# A nanobody against an AlpA family phage regulatory protein

A helical tryptophan was the most distinctive residue of this site on an AlpA family phage regulatory protein from Enterobacterales. Around it lay leucines, basic side chains and loops with accessible backbone groups. The binder was a nanobody, numbered here sequentially rather than by an antibody scheme. Every structure, and every gain, loss or tie in binding, was computed rather than measured.

Target sequence: MKAQNHSLSALPTTGMIRPKNLALLLGISESTIWRKVKNGTLPRPIKLSERVSAFDAIEINHWLVECRGETL

Starting nanobody: QVQLAESGGGLVQAGGSLRLSCAASGRISRILNMGWFRQAPGKERDFVAGIITILDSTYYADSVKGRFTITRDNYKNTLYLQMDSLKPEDTAVYYCKGFVIDSGVEEFVHVWGQGTLVTVSS

Each variant was compared with the parent sequence, meaning the best design up to that point.

## F to M at position 108

Changing F to M at position 108, in CDR3, would probably compromise binding severely. The binder's F108 had rested against target K36, T41, L42 and W63, whereas the methionine variant could not be placed reliably. A flexible chain may have been a poor replacement for a broad, rigid ring.

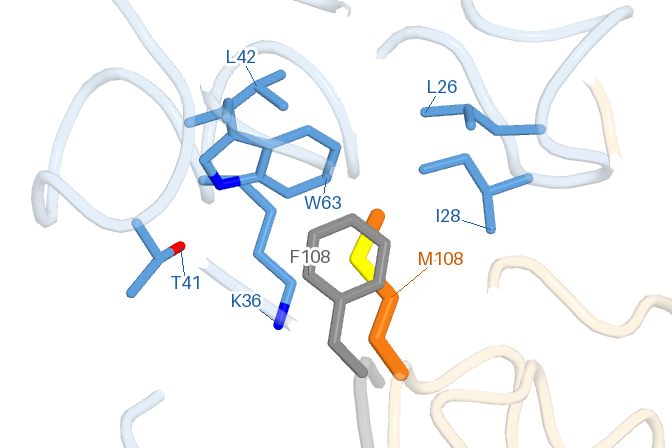
F to M at position 108 near target K36, T41, L42 and W63, with the old side chain gray, the new one orange and target residues blue. Each close-up shows one of several predicted models, with close polar atoms joined by dashes; some don't hold up in repeat predictions, and the text doesn't count them.

## F to T at position 108

The substitution of F to T at position 108 probably impaired binding greatly, and again no dependable complex emerged. Threonine is short and partly polar, and presumably could not span the surface between target K36 and W63. The parent sequence kept F108.

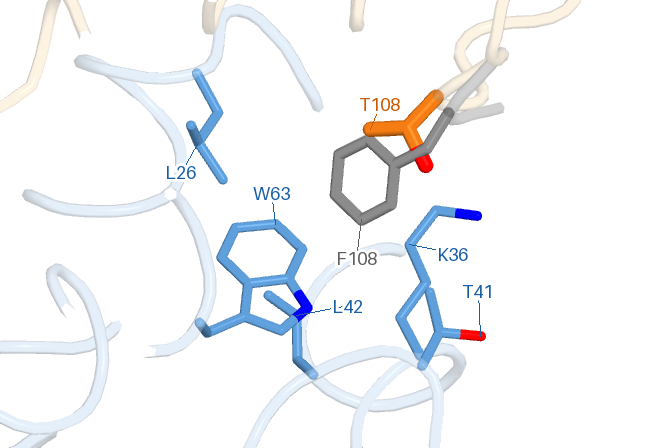
F to T at position 108, overlaid on the earlier design's pose, near target K36, T41 and W63.

## R to L at position 30

With R to L at position 30, in CDR1, predicted binding came out about equal to that of the parent sequence. Leucine kept arginine's contact with target L26 but lost its hydrogen bond to the L25 backbone. The nanobody shifted, and among other exchanges its S29 gained a hydrogen bond to the target's L26 backbone, possibly compensating. R30 was retained.

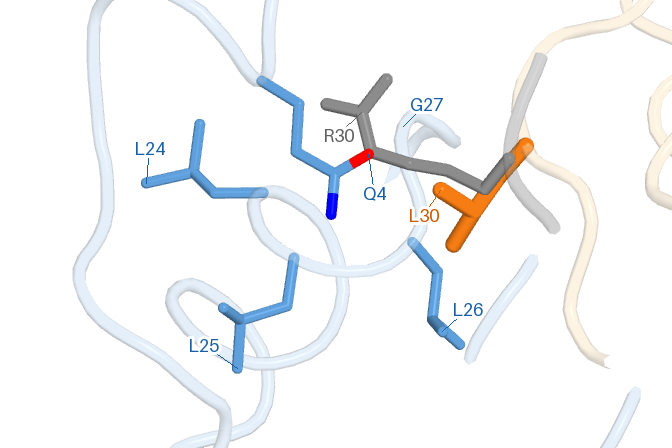
R to L at position 30 beside target L24, L25 and L26.

## N to W at position 33

The predicted result of N to W at position 33, in CDR1, was poorer binding. Asparagine had hydrogen-bonded to the backbone of target L64 and touched R68; tryptophan kept only the R68 contact. The bulky ring apparently offered too little in return for the polar interaction, and it was not adopted.

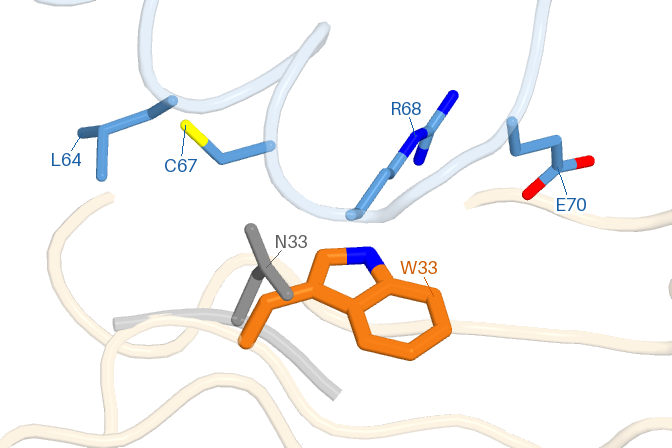
N to W at position 33 near target L64, C67 and R68.

## I to H at position 101

With I to H at position 101 in place, predicted binding fell sharply. This CDR3 isoleucine had lain against target L26 and I28, and the histidine variant had no trustworthy placement. An imidazole ring may have been the wrong shape for that space, so the parent sequence stood.

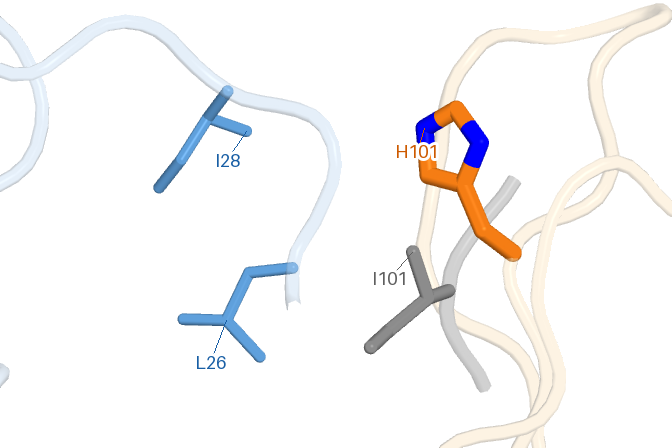
I to H at position 101 beside target L26 and I28.

## E to Y at position 106

As for E to Y at position 106, in CDR3, the variant was predicted to bind far more loosely. Glutamate had hydrogen-bonded to target T32 and to the side chain and backbone of S29, while touching I28. The tyrosine complex was too uncertain to interpret, but a phenol seemed unlikely to reproduce the carboxylate's network.

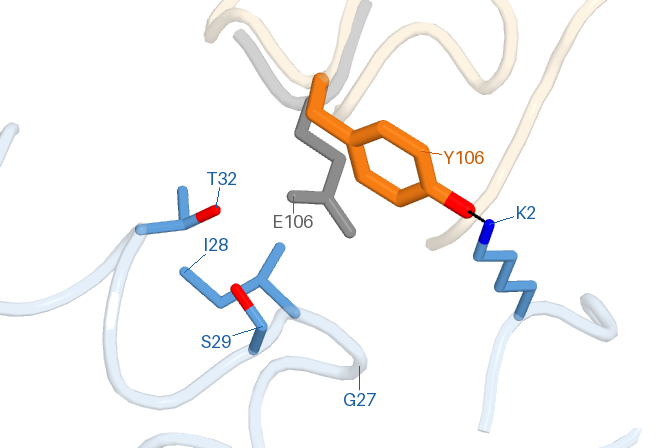
E to Y at position 106 near target I28, S29 and T32.

## S to A at position 29

A change of S to A at position 29, in CDR1, would probably leave binding essentially untouched. The binder's serine had only grazed target L26 and G27, and alanine settled against G27. Some contacts elsewhere lapsed, including those of binder E106 and F108 with target K36. The hydroxyl appeared dispensable, but without a gain, serine stayed.

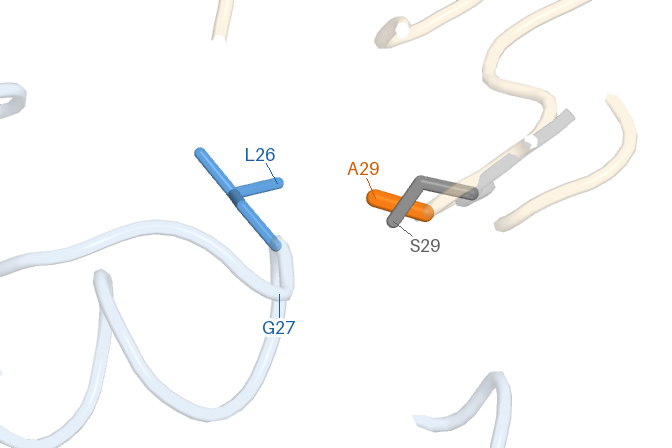
S to A at position 29 beside target L26 and G27.

## E to I at position 106

The substitution of E to I at position 106 probably weakened binding drastically, leaving no credible bound arrangement. Isoleucine's side chain cannot accept hydrogen bonds from target S29 and T32, which suggested that hydrophobic contact alone was insufficient here. Glutamate remained.

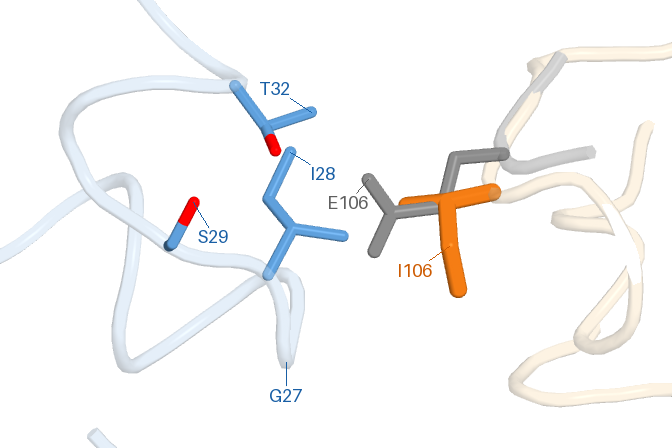
E to I at position 106 near target I28, S29 and T32.

## I to T at position 101

With I to T at position 101, predicted binding came out stronger than for the parent sequence. Contact with target L26 and I28 gave way to a hydrogen bond with the L26 backbone, and binder F108 now reached I28. Threonine keeps isoleucine's branched shape in a smaller form and adds a hydroxyl, which plausibly suited this stretch of backbone. The variant became the parent sequence.

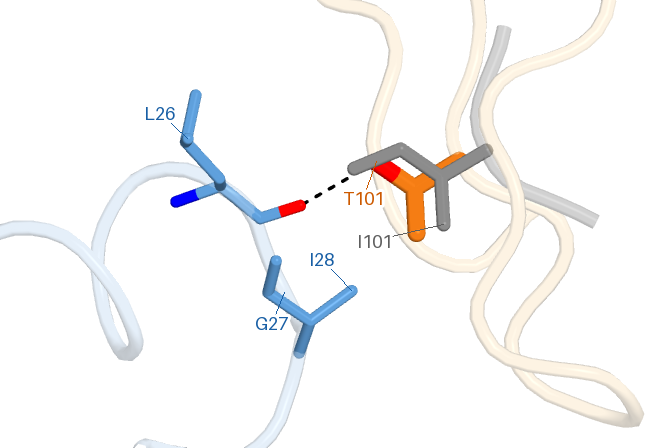
I to T at position 101 beside target L26, G27 and I28.

## E to D at position 107

The computed verdict on E to D at position 107, in CDR3, was much poorer binding. Glutamate had formed salt bridges with target R35 and K36 in the starting complex, while the aspartate variant could not be positioned with any certainty. Since the charge was unchanged, the shorter reach was the likely problem. E107 was kept.

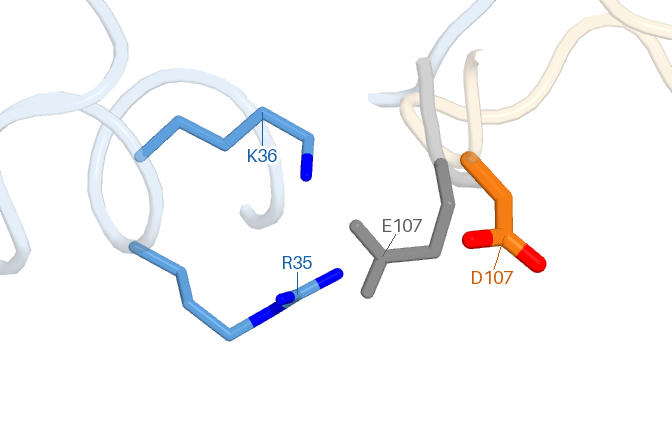
E to D at position 107, overlaid on the earlier design's pose, near target R35 and K36.

## L to N at position 55

With L to N at position 55 in place, predicted binding rose substantially. This CDR2 leucine had simply leaned on target L11 and N61. Asparagine kept the L11 contact and hydrogen-bonded to both the L11 backbone and N61, while binder F37 gained contact with target R68. An amide of similar size to leucine seemed to satisfy polar groups that the hydrocarbon could not. N55 joined T101 in the parent sequence.

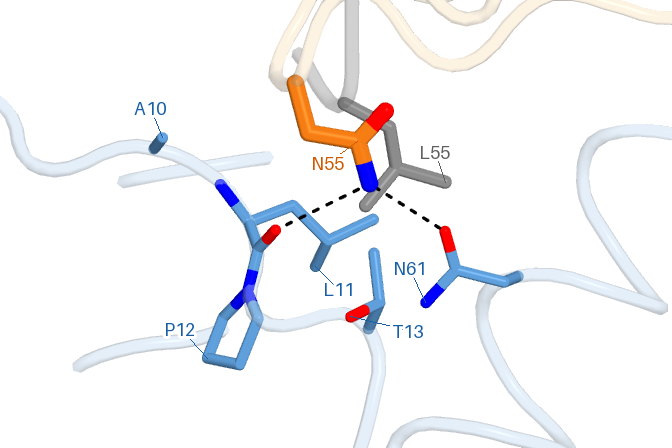
L to N at position 55 among target L11, P12, T13 and N61.

## R to F at position 30

In the case of R to F at position 30, the nanobody was expected to hold the target much more loosely. Phenylalanine lost the hydrogen bond to target L25 and hardly reached L26. Although binder E107 regained a salt bridge with target R35, binder I54 and N55 lost their hydrogen bonds to the L11 backbone. Leucine had forfeited the L25 bond harmlessly, so the rigid ring and the disturbance of CDR2 were likelier causes. Arginine stayed.

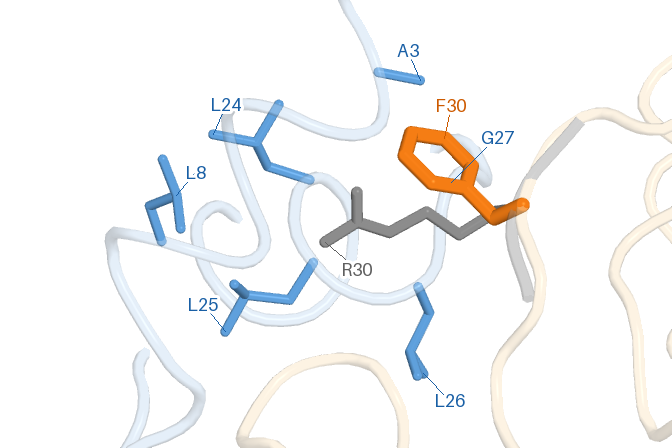
R to F at position 30 near target L24, L25 and L26.

## N to R at position 55

Changing N to R at position 55 would probably damage binding badly. Arginine lay against target T13, abandoning asparagine's hydrogen bonds to L11 and N61, and binder I52 also lost contact with N61. The long side chain apparently overshot the partners that the compact amide had reached. N55 was retained.

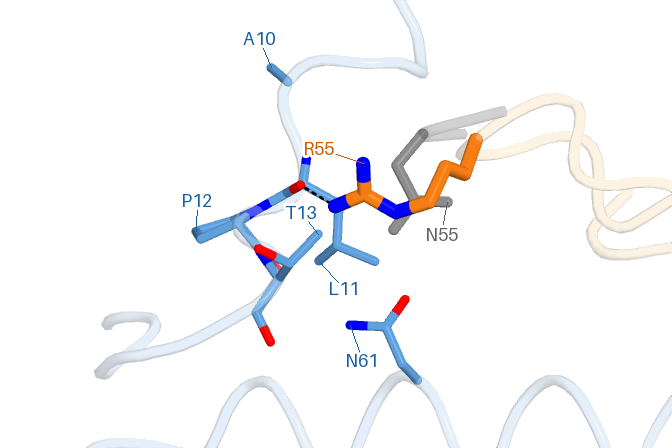
N to R at position 55 near target L11, T13 and N61.

## T to D at position 101

The substitution of T to D at position 101 probably reduced binding severely, and the modelled complex was unreliable. Threonine had hydrogen-bonded to the backbone of target L26, presumably as a donor, a role that ionized aspartate cannot fill. Isoleucine had been tolerated without that bond, so placing a charge beside L26 and I28 may have mattered more. T101 remained.

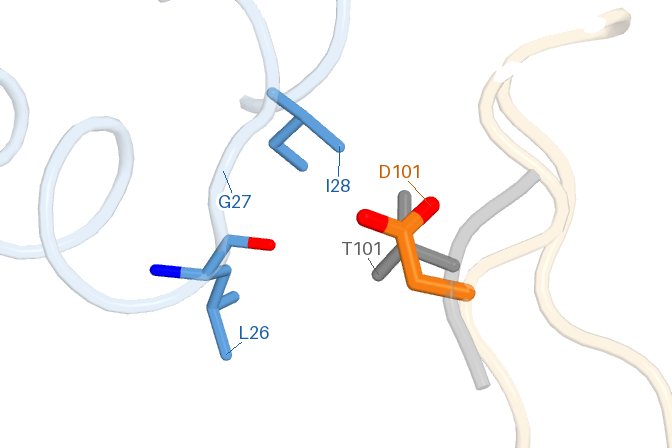
T to D at position 101 beside target L26, G27 and I28.

## E to R at position 106

With E to R at position 106, predicted binding came out far weaker than for the parent sequence. Arginine merely brushed target S29, and glutamate's hydrogen bonds to S29 and T32 disappeared. Like tyrosine and isoleucine, it lacked the carboxylate that these groups seemed to require, and it was rejected.

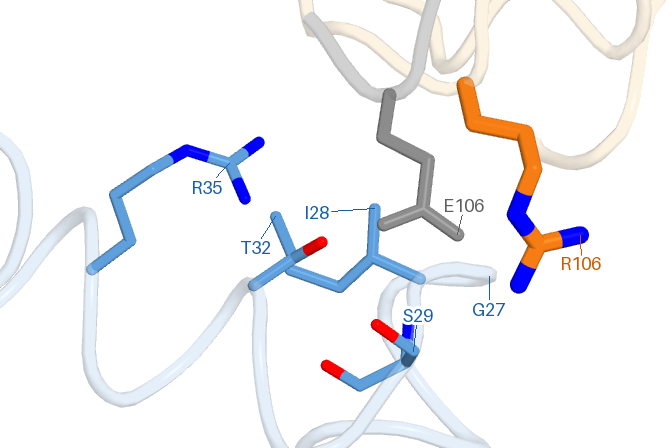
E to R at position 106 near target S29, T32 and R35.

## N to D at position 33

For N to D at position 33, the prediction was improved binding. The hydrogen bond to the backbone of target L64 was exchanged for a salt bridge with R68. Binder E107 also gained a salt bridge with target R35, though binder I54 and K97 lost packing against L64 and R68, respectively. Unlike tryptophan, aspartate appeared to repay the lost bond, supplying a complementary charge without added bulk. D33 entered the parent sequence.

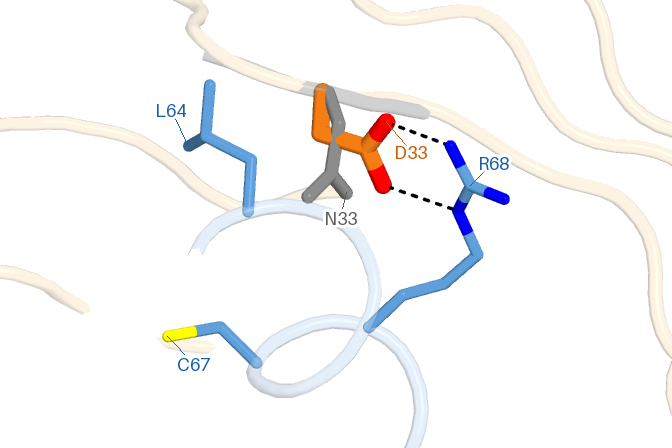
N to D at position 33 near target L64, C67 and R68.

## I to L at position 54

With I to L at position 54 in place, predicted binding stayed level. Either CDR2 residue rested against target L11 and shared a backbone-to-backbone hydrogen bond with it. Such a bond does not involve the side chain, which probably explained the tolerance. Isoleucine was kept.

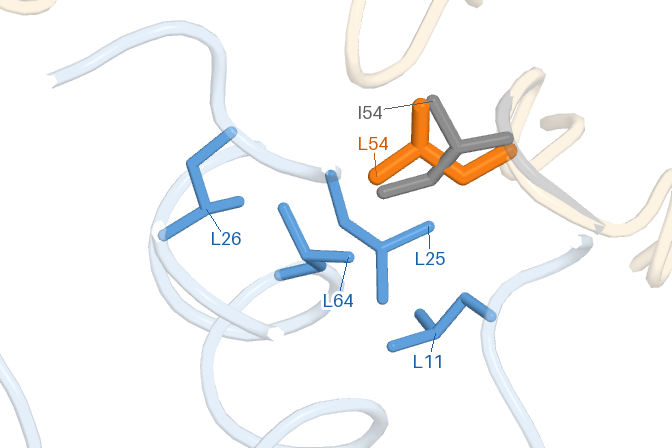
I to L at position 54 near target L11, L25 and L64.

## The resulting design

The best design carried I to T at position 101, L to N at position 55 and N to D at position 33. Its interface was modelled with confidence, and it was predicted to bind far better than the starting nanobody.

Final nanobody: QVQLAESGGGLVQAGGSLRLSCAASGRISRILDMGWFRQAPGKERDFVAGIITINDSTYYADSVKGRFTITRDNYKNTLYLQMDSLKPEDTAVYYCKGFVTDSGVEEFVHVWGQGTLVTVSS

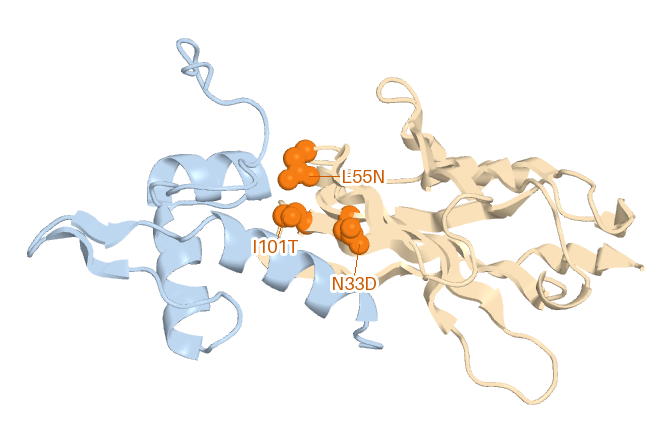
The whole final complex, with the target pale blue, the binder pale orange and side chains that differ from the start as orange spheres.

## What the target wanted from a binder

In CDR3, the predictions favored an aromatic ring at position 108 against target W63, and glutamates at 106, for target S29 and T32, and at 107, for R35 and K36. They also favored compact polar side chains matched to specific partners: threonine at 101 for the target's L26 backbone, asparagine at 55 for its L11 backbone and N61, and aspartate at 33 for its R68. Binder positions 29, 30 and 54 tolerated alanine, leucine and leucine, respectively.

The predictions argued against removing the ring at 108, replacing the carboxylate at 106 or shortening the side chain at 107. They likewise disfavored aromatic bulk at 30 or 33, histidine or aspartate at 101, and arginine at 55.